# A minibinder against a putative Fis-like DNA-binding protein

The target is a putative Fis-like DNA-binding protein from Gammaproteobacteria, possibly one domain of it, and the binder has 78 residues. All structures and effects here come from computer prediction, so real binding may differ.

Target sequence: MNGKLLKVHTKDALDNYFDNLNGQKPGDLYSLVLGQVEEPLFKVVMNYTNGNQSRASQILGINRGTLRKKLKTYSITS

Starting design: DSSLSEEEVDEIIEEITEAAKEAIEEAKEEGYSKETKKFIGAQAGSEIFVEKAKESPFTPEVAAKLWRALRRVPESVD

Here is the predicted structure of the unmutated complex.
């Protein structure tokens, strides 16, 4: 394990935001960042609960309606 | 399978929280919008999340806990 990780500094985040501003709105970028973590997380939790949405929503700390919406957004079956 | 202790999980939560807070505070000082500050905070926290996931795989319950921490500070932005 090389231990080299993305060096995220506030300045770097701001520079990336400015570079992206020409083609995207900040709200879209927030959803994109969350999607990179949420999609694999929700897949893993749904598998762990064998598709049980009530149990998955409890693990994730969100209500079932929100879970269903996000599963649809990410096209996660079950 | 790796077994992160509660202390190790709490340390990761602190790193995520502090990275997001620092990034958002700098974005506030630059006068960025609410949605831009949320993005910047989420990006900073997500990079810590990914960094730690590379060092030790998370159980679904730990990943969900860290994901909630990831969202807490950015979602509290005014």
């Amino acid at each position: 394990m090389n231990g080299k990780l993305l060096k995220v500094h506030t300045k770097d985040a701001l520079d990336n935001y400015f570079d992206n501003l020409n083609g995207q709105k900040p709200g879209d970028l927030y959803s994109l960042v969350l999607g990179q973590v949420e999609e694999p997380l929700f897949k893993v939790v749904m598998n762990y609960t064998n598709g049980n949405q009530s149990r998955a929503s409890q693990i994730l700390g969100i209500n079932r309606g929100t879970l269903r919406k996000k599963l649809k957004t990410y096209s996660i079956t079950s | 399978d790796s077994s992160l202790s509660e202390e190790e999980v709490d340390e990761i939560i602190e790193e995520i929280t502090e990275a997001a807070k620092e990034a958002i505070e700098e974005a506030k000082e630059e006068g960025y919008s609410k949605e831009t500050k949320k993005f910047i905070g989420a990006q900073a926290g997500s990079e810590i999340f990914v960094e730690k996931a590379k060092e030790s795989p998370f159980t679904p319950e730990v990943a969900a806990k860290l994901w909630r921490a990831l969202r807490r500070v950015p979602e509290s932005v005014d």

The binder sits on a largely hydrophobic surface, mainly using its second and third helices. On helix 2, F39 lies against target L29, Y30 and V33, and F49 meets target V37. On helix 3, P60 rests on target V44 and Y48, while W67 hydrogen-bonds to target E38 and packs among target L41, F42, L60 and I62. Each variant is made from the current lead, the best design so far, and compared with it.

## Along helices 2 and 3

The first variant combines Q43→Y and E61→R and is predicted to bind worse. In the starting design, Q43 only grazes target V33, and E61 grazes target Y48 and I59. The variant has no reliable modelled placement, so it is unclear whether the added bulk or the reversed charge is responsible.

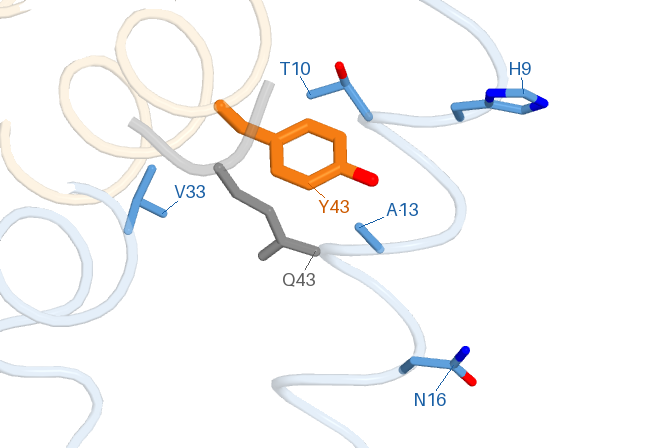
Q43→Y near target H9, T10 and V33, with the old side chain gray, the new one orange and target residues blue. Dashes in these pictures mark polar contacts in a single prediction; the description keeps to bonds found in a majority of the models.

Pairing F39→L with A64→G is predicted to be deleterious. Leucine offers less surface than the ring that covers target L29, Y30 and V33, while glycine removes the methyl group touching target I59 and L60 and tends to loosen a helix. Either could explain why the model finds no convincing complex.

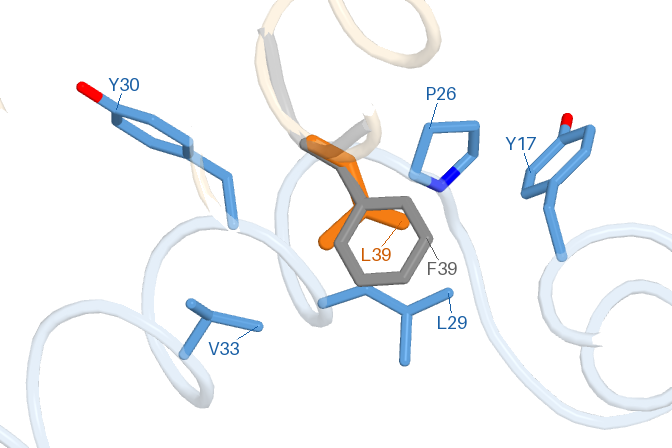
F39→L, overlaid on the earlier pose, near target L29, Y30 and V33.

E51→V is predicted to be neutral. Neither side chain makes lasting contact with the target, which probably explains the indifference to losing a charge. Elsewhere, binder R71 gains target L34 and binder T36 leaves target P26.

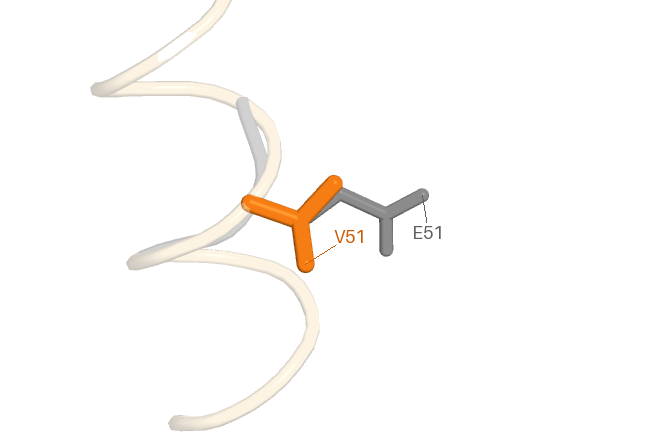
E51→V, with the old binder overlaid on the new pose and no target residue close enough to draw.

With S46→L, predicted binding is about the same. Leucine only brushes target V33 and V37, as serine does, so its extra hydrophobic surface seems to go unused. A few other contacts shift, with target F18 passing from binder Y32 to F39.

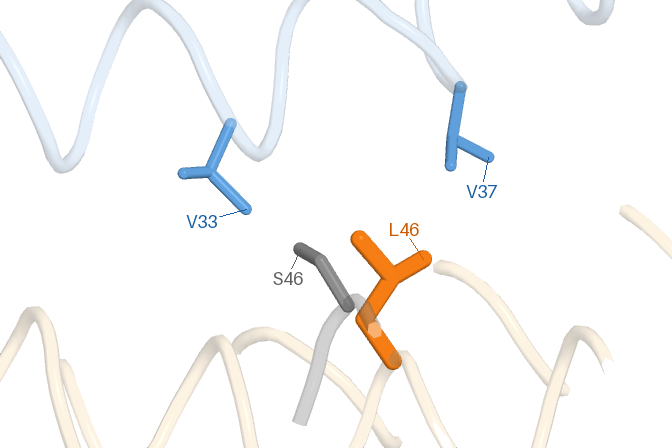
S46→L beside target V33 and V37.

F39→K makes the binder less likely to bind, by the model, and leaves no trustworthy pose. A flexible, charged lysine is presumably a poor substitute for a flat ring against target L29, Y30 and V33.

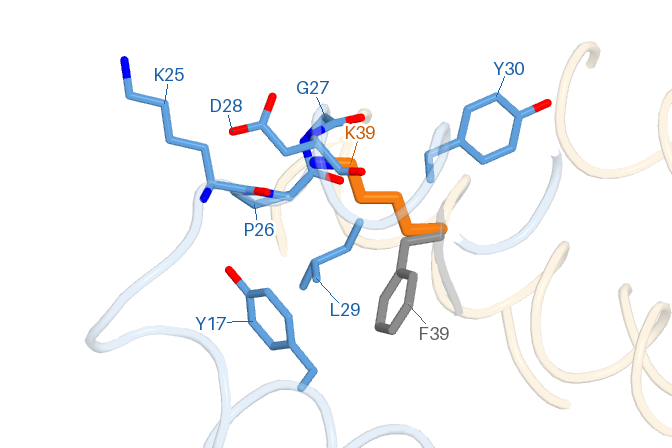
F39→K, overlaid on the earlier pose, near target P26, L29 and Y30.

E51→L leaves predicted binding essentially unchanged. Like valine, leucine finds no stable partner on the target, suggesting that this position lies outside the working interface. The starting design is still the current lead.

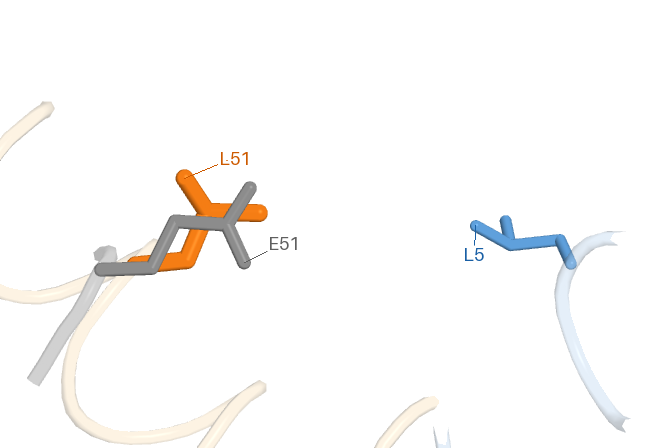
E51→L with target L5 nearby.

## The pocket around target E38

W67→Y is predicted to bind far better and becomes the current lead. Tyrosine keeps the hydrogen bond to target E38 and the packing against target E38, L41, F42 and L60, giving up only I62. Binder R71 now touches target L34 and hydrogen-bonds to the backbone of target L60 and G61, while binder Y32 and T36 lose target F18 and P26, respectively.

A plausible reading is that the smaller ring lets helix 3 settle more comfortably, with its hydroxyl well suited to the glutamate at the edge of a hydrophobic pocket.

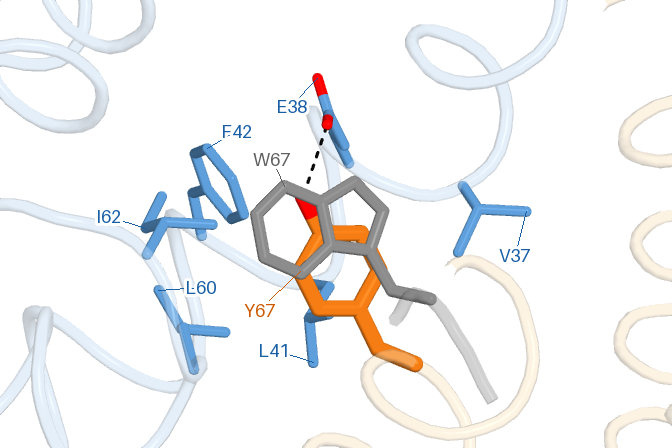
W67→Y among target E38, L41, F42, L60 and I62.

## Contacts near target V33 and Y48

Together, Q43→F and P60→A are predicted to bind far worse. In the current lead, Q43 packs against target V33 and P60 against target V44 and Y48. The variant cannot be placed with confidence. Alanine has less packing surface and rigidity than proline, but this pair alone cannot divide the blame.

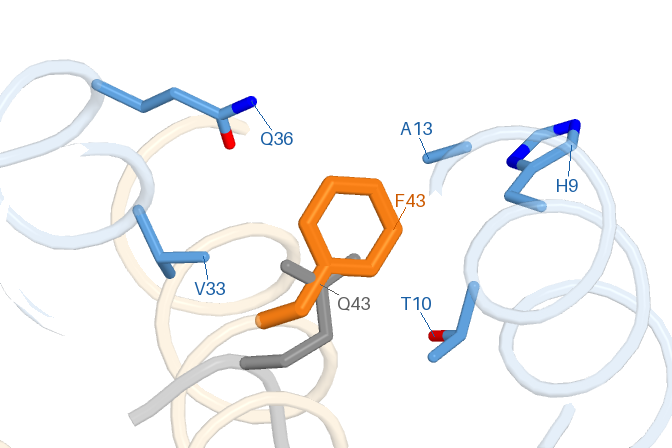
Q43→F near target H9, T10, V33 and Q36.

The combination of E47→Y and E61→Y is less likely to bind, by the model. Y47 lies more fully against target L6 than the glutamate does. Y61 keeps contact with target Y48 and adds I59, but lacks the hydrogen bond that E61 makes to Y48 in the current lead. Binder R71 also loses its bond to the backbone of target L60. The added packing may not repay these polar losses, though neither mutation is tested alone.

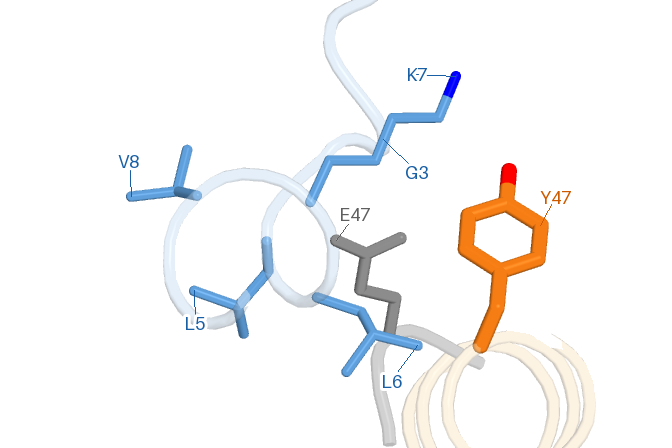
E47→Y near target L5, L6 and K7.

On its own, Q43→F is predicted to be deleterious. The ring keeps target V33 and adds target H9, so the contacts do not explain the loss. The drop is smaller than with P60→A included, which suggests that removing the proline carries a cost of its own.

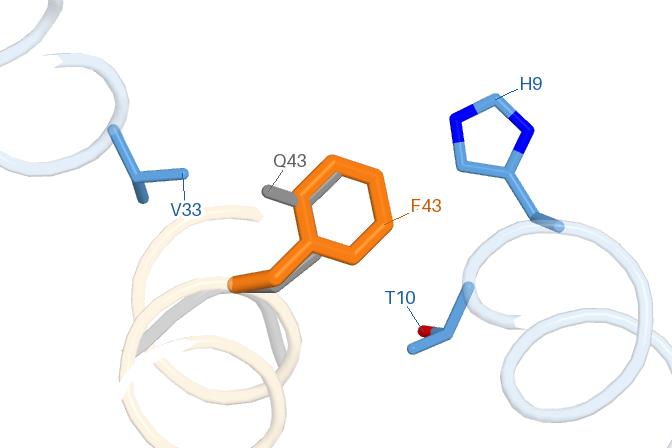
Q43→F beside target H9, T10 and V33.

## Target Y30, V37 and the neighbouring pocket

A variant carrying A53→M and P74→L is predicted to bind better, and both mutations pass into the current lead. L74 packs against target Y30, which proline only skims by this stage. Position 53 has no persistent target contact before or after. Meanwhile, binder F39, L70 and R71 lose target L14, V37 and L34, respectively.

Leucine suits both a helix and an aromatic neighbour, making it the more visible explanation, but an indirect contribution from M53 cannot be excluded.

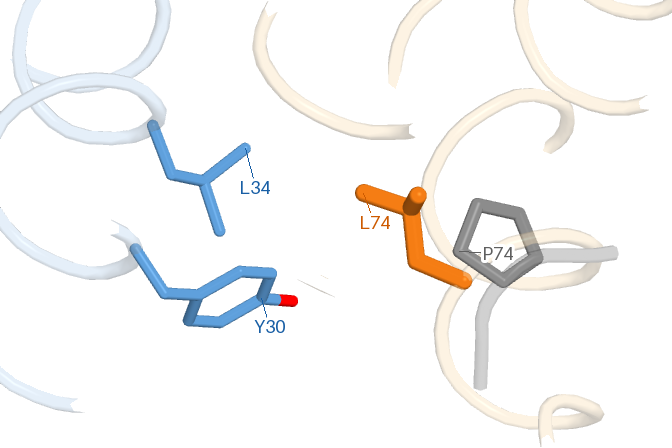
P74→L next to target Y30 and L34.

A63→K with Y67→L is much less likely to bind, by the model, and gives no dependable pose. Leucine has neither the ring that fits among target L41, F42 and L60 nor a donor for target E38. Lysine puts a long, charged chain where alanine just reaches target L41. Both changes could be harmful.

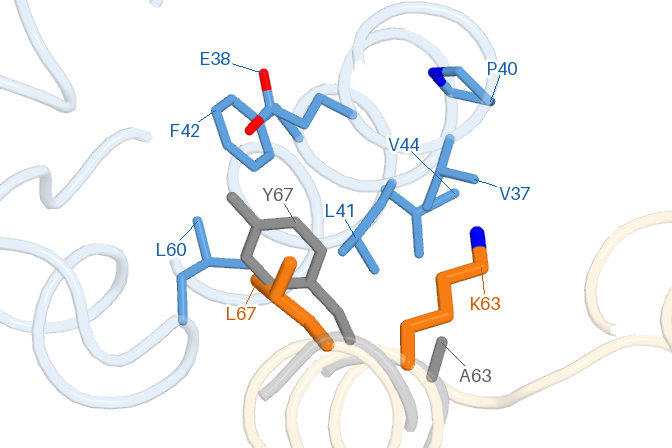
Y67→L and A63→K, overlaid on the earlier pose, near target E38, L41, F42 and L60.

V50→I is predicted to be beneficial and is kept in the current lead. Valine packs against target V37, and isoleucine holds that contact while also reaching target Q36. One extra carbon appears to fill available space without changing the side chain's branched, hydrophobic character.

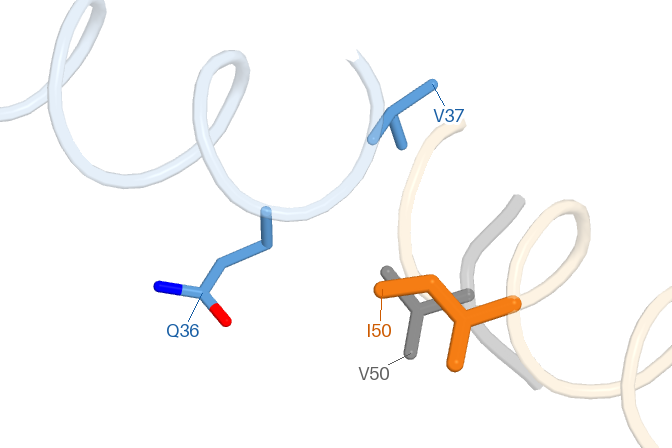
V50→I against target Q36 and V37.

## Aromatic side chains across the interface

The model expects F39→G to bind worse. Packing against target L29, Y30 and V33 shrinks to a faint touch on Y30, and the binder shifts. Binder Y32, T36 and Q43 pick up target F18, Y17 and V33, respectively, but these apparently cannot replace the ring.

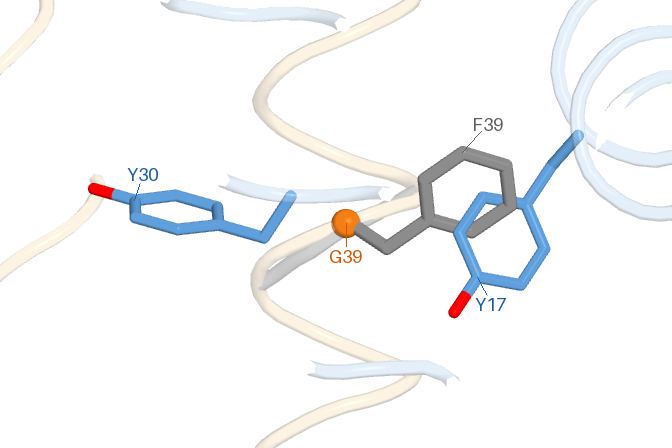
F39→G near target Y17 and Y30, with the old binder overlaid on the new pose.

T36→I together with Y67→W is predicted to be strongly deleterious. Position 36 moves from target F18 to P26. Tryptophan occupies the same pocket as tyrosine and regains target I62, and binder P60 adds target V45, but the hydrogen bond to target E38 is gone. The result agrees with the earlier preference for tyrosine, although I36 may share responsibility.

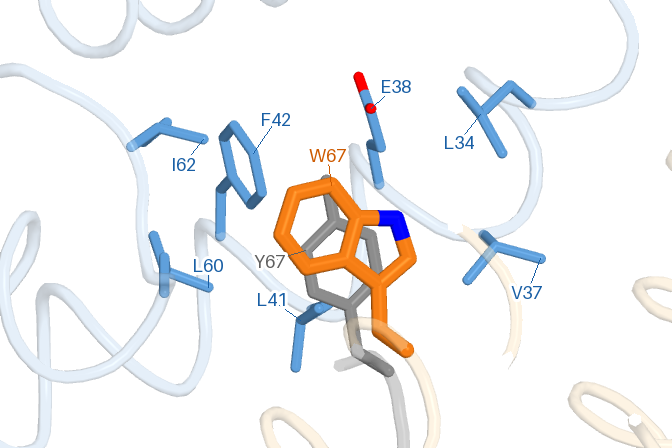
Y67→W among target E38, L41, F42, L60 and I62.

Combining F39→Q and S46→D is predicted to weaken binding greatly, and no credible complex emerges. Glutamine replaces the ring on target L29, Y30 and V33 with a polar group. Aspartate brings a charge to where serine brushes target V33, L34 and V37. Both seem ill suited to this nonpolar surface, but their effects are not separated.

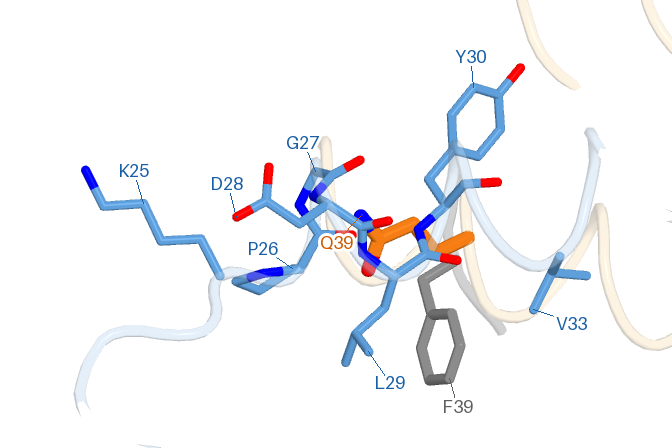
F39→Q, overlaid on the earlier pose, near target L29, Y30 and V33.

Y67→R is predicted to bind far worse, again without a reliable placement. Arginine could in principle form a salt bridge with target E38, but tyrosine also packs against target L41, F42 and L60. The pocket therefore seems to need an aromatic ring more than a complementary charge.

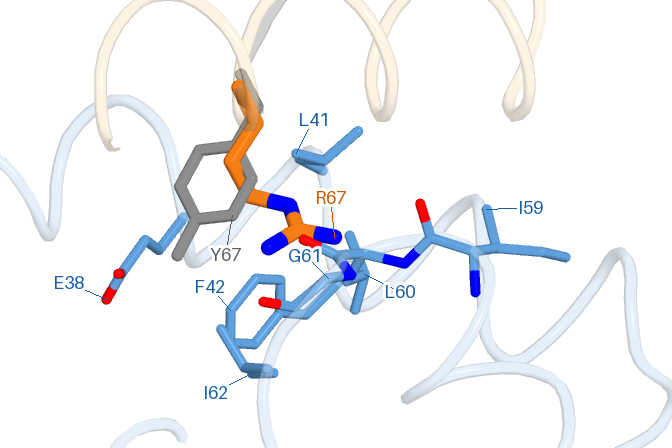
Y67→R, overlaid on the earlier pose, near target E38, L41, F42 and L60.

With F49→D and A63→S, the binder is far less likely to bind, by the model. Aspartate hardly reaches target V37, which phenylalanine packs against, and binder I50 loses target Q36. Serine stays in marginal contact with target L41, as alanine does. Trading hydrophobic packing for a charge at 49 is the likelier cause, though it is not isolated.

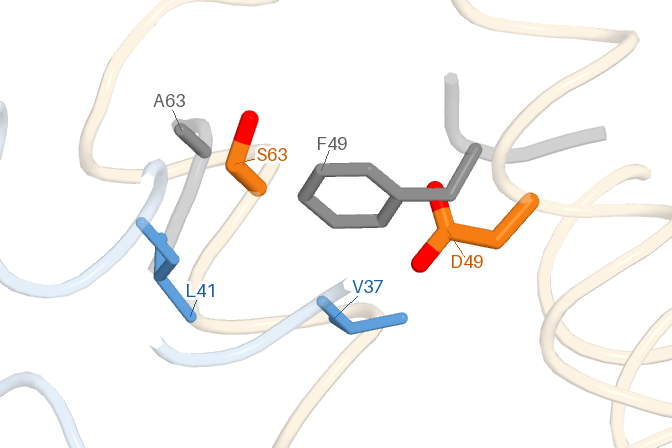
F49→D and A63→S beside target V37 and L41.

## The resulting design

The best design overall carries V50→I, A53→M, W67→Y and P74→L. It is predicted to bind far better than the starting design, and its interface is modelled with confidence.

Final sequence: DSSLSEEEVDEIIEEITEAAKEAIEEAKEEGYSKETKKFIGAQAGSEIFIEKMKESPFTPEVAAKLYRALRRVLESVD

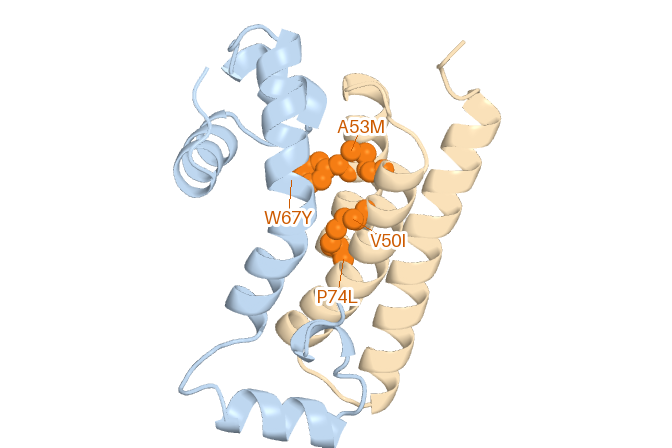
The final complex, with the target pale blue, the binder pale orange and side chains that differ from the start as orange spheres.

## What the target wants from a binder

The predictions favor two aromatic anchors. Binder position 67 does best as tyrosine, packing among target L41, F42 and L60 while hydrogen-bonding to target E38. Position 39 does best as phenylalanine, spanning target L29, Y30 and V33.

Around these, the model favors hydrophobic support: F49 and I50 on target V37, P60 on target V44 and Y48, and probably L74 on target Y30. Polar contacts from binder E61 to target Y48 and from binder R68 to the backbone of target I59 complete the modelled interface.

The predictions argue against charged or very small residues at the anchors, tryptophan in place of Y67, aromatic bulk at 43 and, less certainly, a charge at 49. Extra hydrophobicity at 46 or 51, where the side chains tried hardly meet the target, brings no predicted gain.